Biochemist: The target is a C-type lectin domain-containing protein from catfish (Siluriformes), possibly just one domain of it: MSRNWVLVKEKKTWEEAQEYCRMNYNVLASQTSAMQELAKIEAGQSETVSVWLGLRFLDGKWFWLNKESPNSSVSLPPCPAQNYHCGARNIYTQAWENRHCNEKLNFICY

The starting binder is a 124-residue nanobody, numbered sequentially: QVQLVESGGGLVQPGGSLRLSCAASGFKGEVSAMAWFRQAPGKEREGVSWLKISDGSTTYVDSVKDRFTISRHNANNTVYLQMNMLKPEDTAIYYCAAFERYKSRDYITYKLYWGQGTQVTVSS

Backbone model:
Amino acid sequence: MSRNWVLVKEKKTWEEAQEYCRMNYNVLASQTSAMQELAKIEAGQSETVSVWLGLRFLDGKWFWLNKESPNSSVSLPPCPAQNYHCGARNIYTQAWENRHCNEKLNFICY
Amino acid sequence: QVQLVESGGGLVQPGGSLRLSCAASGFKGEVSAMAWFRQAPGKEREGVSWLKISDGSTTYVDSVKDRFTISRHNANNTVYLQMNMLKPEDTAIYYCAAFERYKSRDYITYKLYWGQGTQVTVSS
């Protein structure tokens, strides 16, 4: 069964976004090659410049909520500041960002 | 039912050319893009080229730039991949993909569809 990506145009904190995805879909989205290409094609569809993804810093490392480690193309600080343990993607620049987890952004469920 | 049917694969010598076709039908929503991906044995499927339907813009992975051209037929939902100056490292199963989009006020849903694939083999 193939799953859909859903850009949700509501602004939520990272935890609120994850709960939304858990209840309505599956999980905040992780990176795949198809997701990367879709992001380039659909730049400008979100209401926020950056969107939450299922990328989190815990136990000394960044990880995807699907329990995979980020590959080398995910450029994030190895020691992010307190409360900046949540990962986002800048839809316009395609940059990876660690942002304050209480910031309210659009997000992608999977 | 959405269907993507690839054709045009085969065996070709290095330096040769092939033209792949993908006939697509059955979409209920807007198609935002069509793309070609490939998968070599033992490797992950990777993007090769994509075409944004709204403005016709195209993009290519660096390894095929200036050798491959993606295009579409204006009269139907057929996309092509013209592959020139083929190299042994281009050997793979090539998949047509389509990105269907459903927009509402509060969210956008994207569906990805794949064809069955067509084999391209570049060898002497």
């Amino acid at each position: 069964m193939s799953r859909n990506w859903v850009l949700v145009k509501e602004k939520k904190t990272w935890e609120e976004a994850q709960e939304y995805c858990r209840m309505n879909y599956n999980v905040l989205a992780s990176q795949t090659s198809a997701m990367q290409e879709l992001a380039k094609i659909e730049a400008g569809q979100s209401e926020t410049v950056s969107v939450w993804l299922g990328l989190r810093f815990l136990d000394g490392k960044w990880f995807w909520l699907n329990k995979e480690s980020p590959n080398s193309s995910v450029s994030l600080p190895p020691c992010p500041a307190q409360n900046y343990h949540c990962g986002a993607r800048n839809i316009y620049t395609q940059a990876w960002e660690n942002r304050h987890c209480n910031e309210k952004l659009n997000f992608i469920c999977y | 039912q959405v269907q993507l049917v690839e054709s045009g694969g085969g065996l070709v010598q290095p330096g040769g050319s092939l033209r792949l076709s993908c006939a697509a039908s059955g979409f209920k929503g807007e198609v935002s893009a069509m793309a070609w991906f490939r998968q070599a044995p033992g490797k992950e499927r990777e993007g090769v080229s994509w075409l944004k339907i709204s403005d016709g813009s195209t993009t290519y992975v660096d390894s095929v730039k200036d050798r491959f051209t993606i295009s579409r037929h204006n009269a139907n939902n057929t996309v092509y991949l013209q592959m020139n100056m083929l190299k042994p490292e281009d050997t793979a199963i090539y998949y047509c993909a389509a990105f269907e989009r459903y927009k509402s006020r509060d969210y956008i849903t994207y569906k990805l569809y794949w064809g069955q694939g067509t084999q391209v083999t570049v060898s002497s």

How does it sit?

Structural biologist: CDR3 runs alongside a target strand, with D106, I108 and Y110 making backbone hydrogen bonds to target K9, L7 and W5. CDR1, CDR2, the framework and more of CDR3 cover the target's helical surface from S33 to Q45. All structures and outcomes here are computed predictions, not measurements. Each candidate is compared with the template, the best design so far.

Biochemist: W50 in CDR2 touches target E37 and I41. Y110 lies against target W5, L38 and E42, hydrogen-bonding to E42. Does the nanobody bind better with W50F+Y110R?

Structural biologist: No, it is predicted to bind far worse, and no reliable pose emerges. Arginine may suit that partly hydrophobic site poorly, but either edit could be responsible.

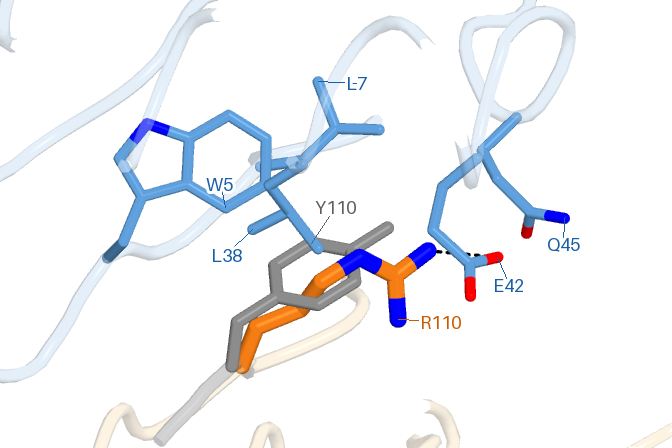
Y110R near target W5, L38 and E42, with the old side chain gray, the new one orange and target residues blue. These views use one predicted model apiece and draw its polar contacts as dashes; only those that persist from model to model count as bonds in the text.

Biochemist: I108 touches target L7 and Q45. How would you categorise I108L+Y110R, which also replaces that tyrosine?

Structural biologist: Strongly affinity-reducing, by prediction, again without a dependable pose. The shared Y110R is the natural suspect, though it is not isolated.

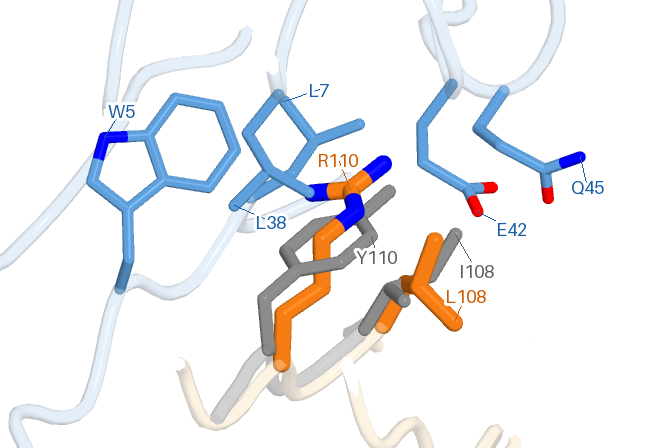
I108L+Y110R beside target W5, L7, L38, E42 and Q45.

Biochemist: In CDR3, Y107 touches target V6, and T109 touches target N4 and V6. Should Y107V+T109V go into affinity maturation?

Structural biologist: Yes, it boosts predicted binding and becomes the template. V107 reaches target V8 as well as V6, while V109 keeps the threonine's contacts. Valine favors strand geometry and probably suits these nonpolar neighbors, though the edits share the credit.

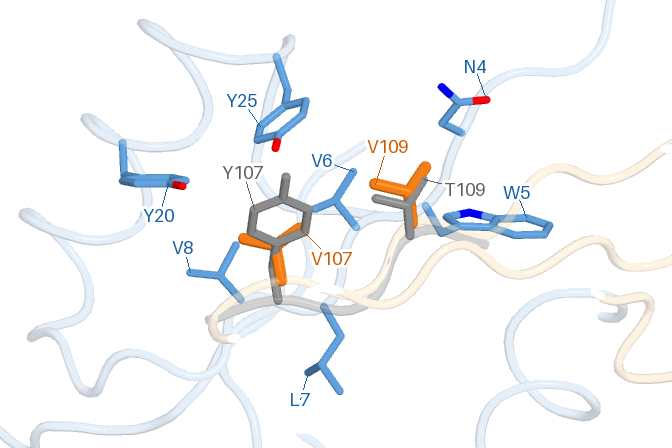
Y107V+T109V along target N4, V6 and V8.

Biochemist: R101 in CDR3 forms a salt bridge with target E42, and I108 meets target L7 and Q45. Does binding survive R101I+I108W intact?

Structural biologist: No, predicted binding weakens sharply, leaving no trustworthy pose. Isoleucine cannot form the salt bridge, and tryptophan may crowd the strand.

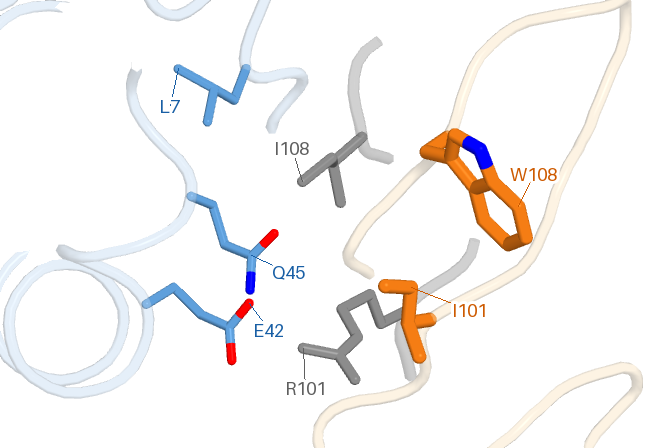
R101I+I108W laid onto the template's pose, near target L7, E42 and Q45.

Biochemist: W50 now touches target E37, L38 and I41, and K111 in CDR3 touches target N4. Does W50P+K111R damage the interface?

Structural biologist: No, predicted binding benefits, and this becomes the template. P50 keeps target E37 and I41, and R111 hydrogen-bonds to target N4. Binder A33 gains contact with target I41, and framework F37 with target S33 and E37. Removing the bulky ring may let the helix settle closer, though neither edit is isolated.

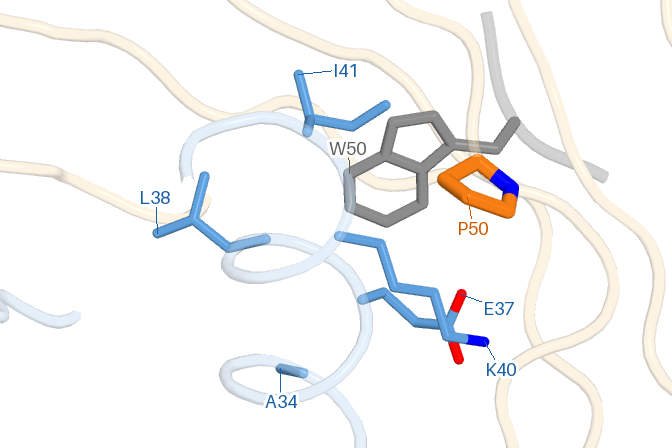
W50P facing target E37, L38 and I41.

Biochemist: What is the net effect of I108F, where isoleucine rests against target L7 and Q45?

Structural biologist: A net loss in predicted binding. The backbone bond to L7 stays, but the ring contacts target K9 and Q45 instead of nestling against L7. It probably fits that leucine less well.

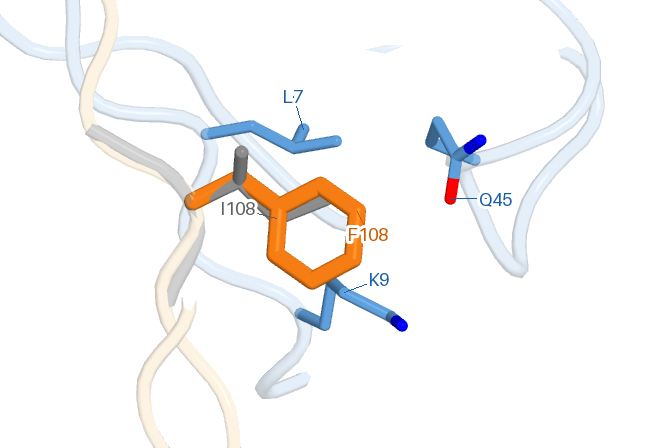
I108F among target L7, K9 and Q45.

Biochemist: Y110 spans target W5, L38 and E42, and R111 bonds to target N4. Is binding better with Y110L+R111D?

Structural biologist: No, far worse in the prediction. D111 still bonds to N4. L110 keeps the backbone pairing but loses side-chain contact with W5 and the hydrogen bond to E42, and binder F99 leaves target W5 and A34. The missing tyrosine seems the likelier cause.

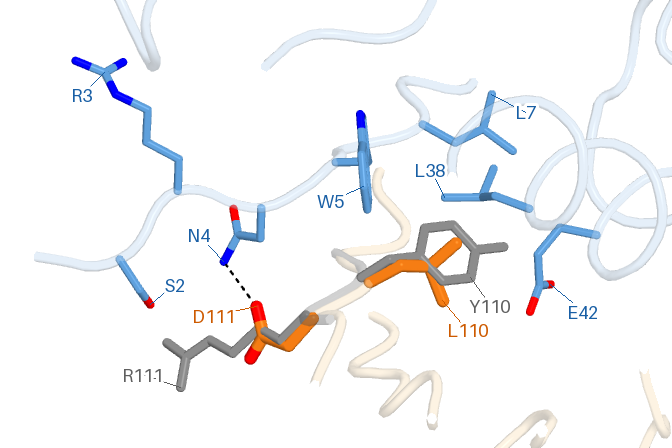
Y110L+R111D near target N4, W5, L38 and E42.

Biochemist: S32 in CDR1 only grazes target L38, I41 and E42. How would you categorise S32T?

Structural biologist: Affinity-enhancing, as modelled, so it joins the template. T32 sits against E42 and hydrogen-bonds to it. The added methyl may fill space while orienting the hydroxyl.

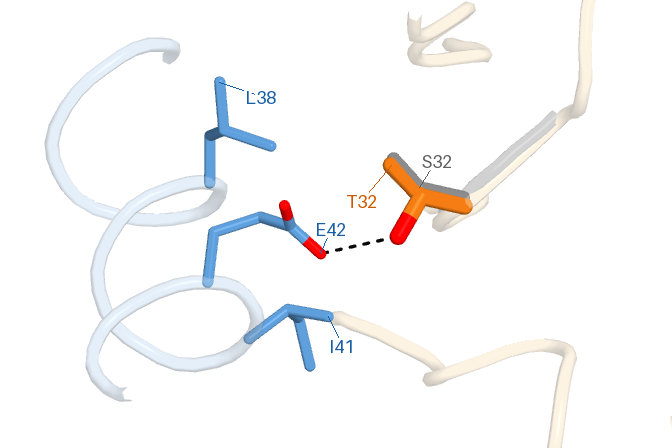
S32T beside target L38, I41 and E42.

Biochemist: In this template R111 only brushes target M1 through N4. Should R111Q go into maturation?

Structural biologist: It is optional; predicted binding is about the same, and the template keeps arginine. Q111 hydrogen-bonds to target S2, N4 and the R3 backbone. Bonds to a probably flexible chain end may add little.

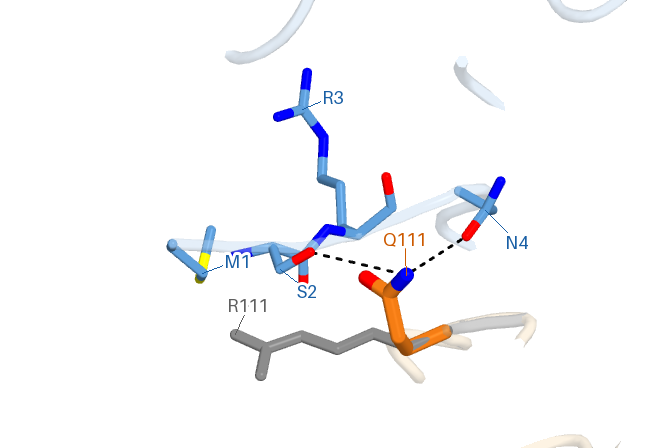
R111Q by target M1, S2, R3 and N4.

Biochemist: In CDR2, P50 touches target I41 and L51 just skims it. Does binding survive P50S+L51A?

Structural biologist: No, it is predicted to weaken greatly. S50 still touches I41, but A51 makes no lasting contact. Binder K52 loses I41, and F99 shifts toward it from target W5 and A34. The edits may disturb how CDR2 supports the binding face.

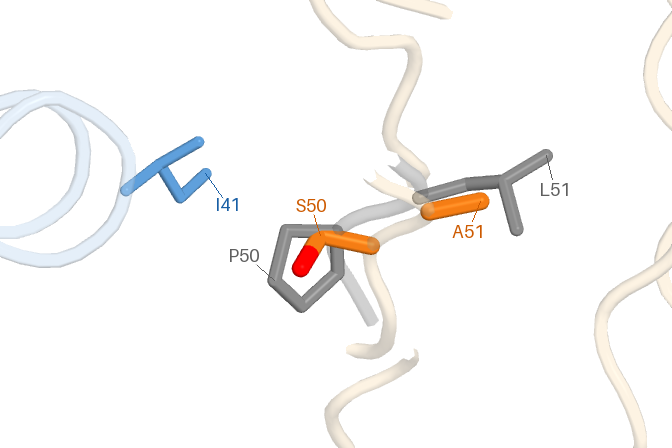
P50S+L51A near target I41, with the old binder laid onto the new pose.

Biochemist: T32 hydrogen-bonds to target E42, and R101 pairs with its charge. Does T32F+R101Y damage the interface?

Structural biologist: Yes, modelled binding suffers badly. F32 touches target L38, I41 and E42, but Y101 hardly reaches E42, and binder Y110 loses its bond there too. Stripping a carboxylate of its polar partners is probably costly.

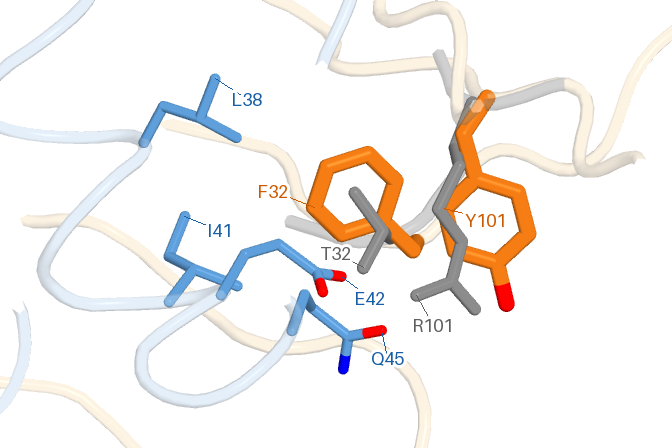
T32F+R101Y around target L38, I41 and E42.

Biochemist: F99 in CDR3 touches target W5, A34 and L38. What is the net effect of F99L?

Structural biologist: A large predicted loss. Leucine reaches only L38, while binder Y110 loses that residue and F37 loses target S33. The aromatic ring seems needed to span this hydrophobic patch.

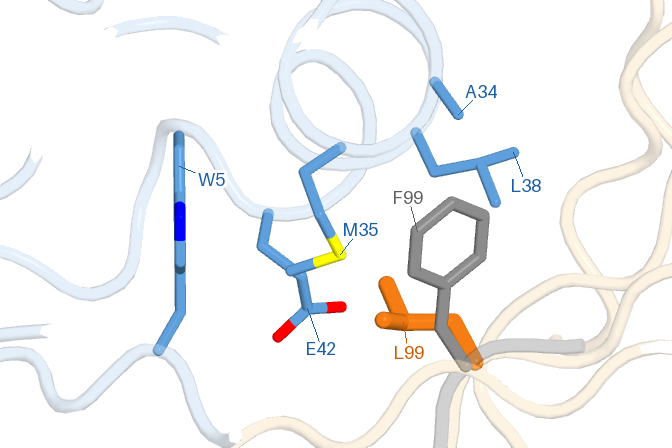
F99L facing target W5, A34 and L38.

Biochemist: D106 bonds to the target K9 backbone and lies near the like-charged target E10. Is binding better with D106E?

Structural biologist: No, about the same by prediction, so D106 stays. The backbone bond persists and the close approach to E10 disappears, suggesting that the repulsion matters little.

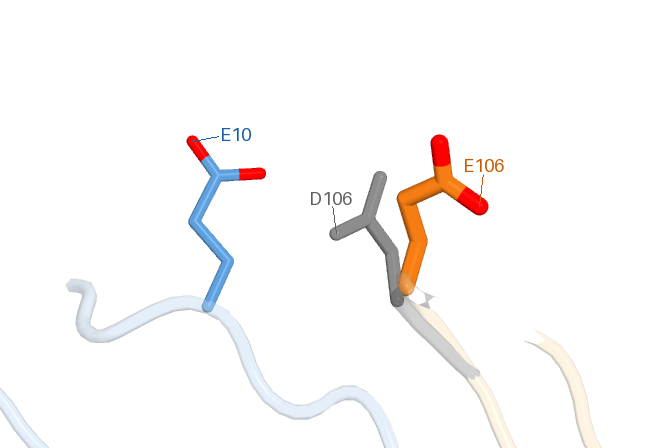
D106E near target E10.

Biochemist: Y110 now pairs with the backbone of target N4 and W5, with its side chain against target W5, L38 and E42. How would you categorise Y110D?

Structural biologist: Severely affinity-reducing in the model, with no credible pose. This single edit shows that the position matters. Aspartate removes the ring and probably repels E42.

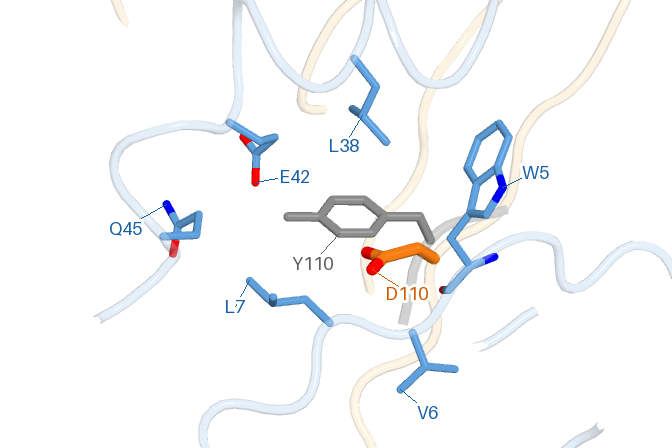
Y110D laid onto the template's pose, near target W5, L38 and E42.

Biochemist: A33 in CDR1 touches target I41, and R101 holds target E42. Should A33I+R101L go into maturation?

Structural biologist: No, it heavily undermines predicted binding. I33 reaches target L38, I41 and E42, but L101 has no stable contact, and binder K103 loses its bond to target Q45. The missing salt bridge is a plausible cause, though I33 may also crowd the helix.

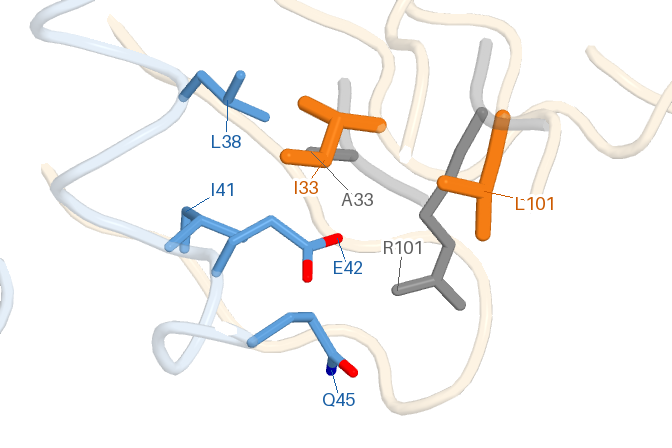
A33I+R101L by target L38, I41, E42 and Q45.

Biochemist: Does binding survive K103E, which replaces the CDR3 lysine bonded to target Q45?

Structural biologist: No, predicted binding weakens. E103 makes no consistent contact, and binder R101 fits less closely against target E42. Losing the bond and adding negative charge toward an acidic surface may both contribute.

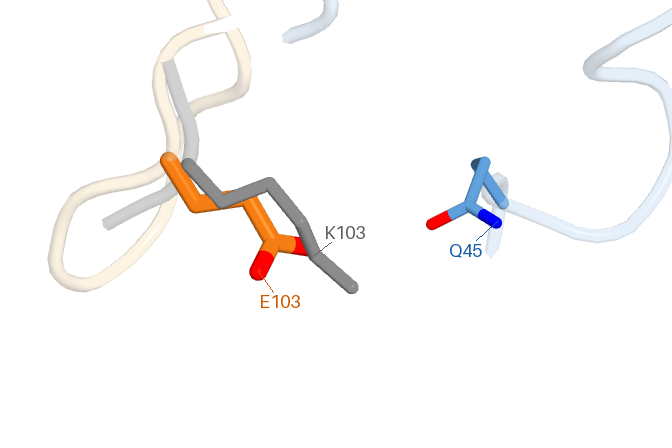
K103E near target Q45.

Biochemist: R105 in CDR3 scarcely meets target K9, while I108 lies against target L7 and Q45. Does R105K+I108W damage the interface?

Structural biologist: Yes, computed binding suffers greatly, and the pose becomes uncertain. Tryptophan is the likelier cause, since phenylalanine there also lowers predicted binding.

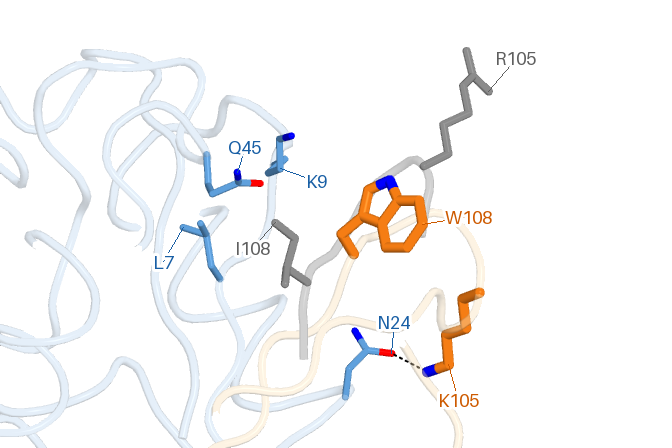
R105K+I108W near target L7, K9 and Q45.

Biochemist: And the net effect of R105K alone, at that marginal contact with target K9?

Structural biologist: No real change is predicted, so R105 stays. Lysine is equally peripheral, which points to I108W as the cause of the pair's loss.

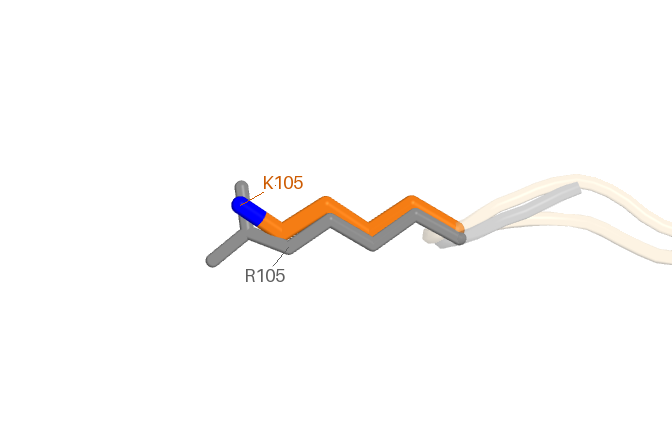
R105K, with no target residue close enough to be drawn.

Biochemist: V107 touches target V6 and V8. Is binding better with V107M?

Structural biologist: No, it is predicted to be worse. Methionine keeps V6 but misses V8, like the original tyrosine. A compact, branched side chain seems to fit this strand best.

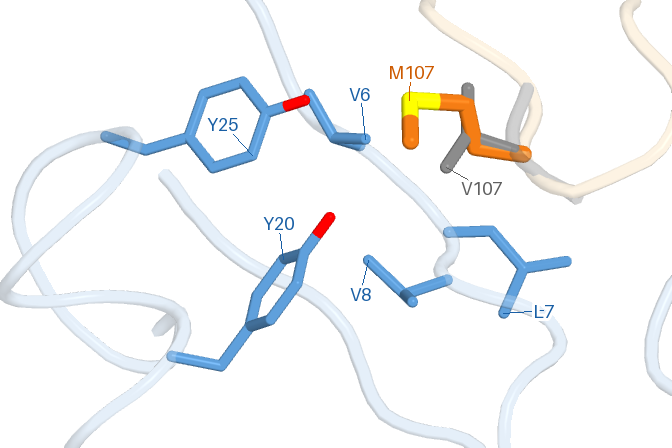
V107M beside target V6 and V8.

Biochemist: Which design is best overall?

Structural biologist: The template carrying S32T+W50P+Y107V+T109V+K111R, with a confidently modelled interface and far better predicted binding than the start: QVQLVESGGGLVQPGGSLRLSCAASGFKGEVTAMAWFRQAPGKEREGVSPLKISDGSTTYVDSVKDRFTISRHNANNTVYLQMNMLKPEDTAIYYCAAFERYKSRDVIVYRLYWGQGTQVTVSS

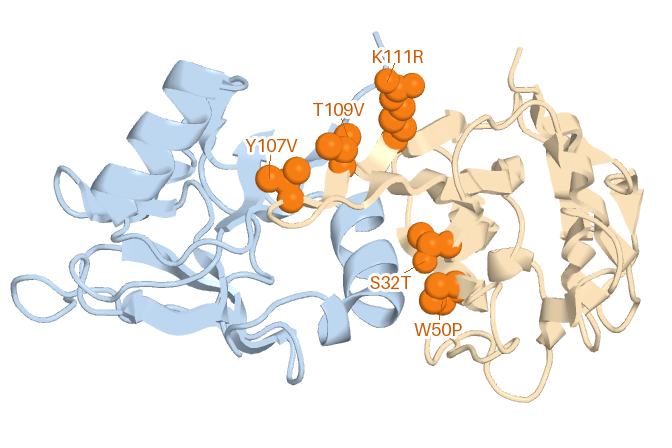
The final complex, with the target pale blue, the binder pale orange and side chains that differ from the start as orange spheres.

Biochemist: So what does this target want from a binder?

Structural biologist: The predictions favor a CDR3 that pairs with the target strand, using compact, branched side chains: V107 against target V6 and V8, I108 against L7, and V109 against V6. They favor aromatic F99 and Y110 over target W5 and L38, and polar partners on the helix: T32, R101 and Y110 for target E42, and K103 for Q45. P50 suits target I41, although its benefit, like that of V109, appears only in a paired edit. Positions 105, 106 and 111 tolerate the single edits tried.

The predictions argue against aromatics at 108, methionine at 107, leucine at 99, and acids at 103 or 110. Replacing R101, or shrinking L51 while changing P50, also looks risky, though that evidence comes only from combined edits.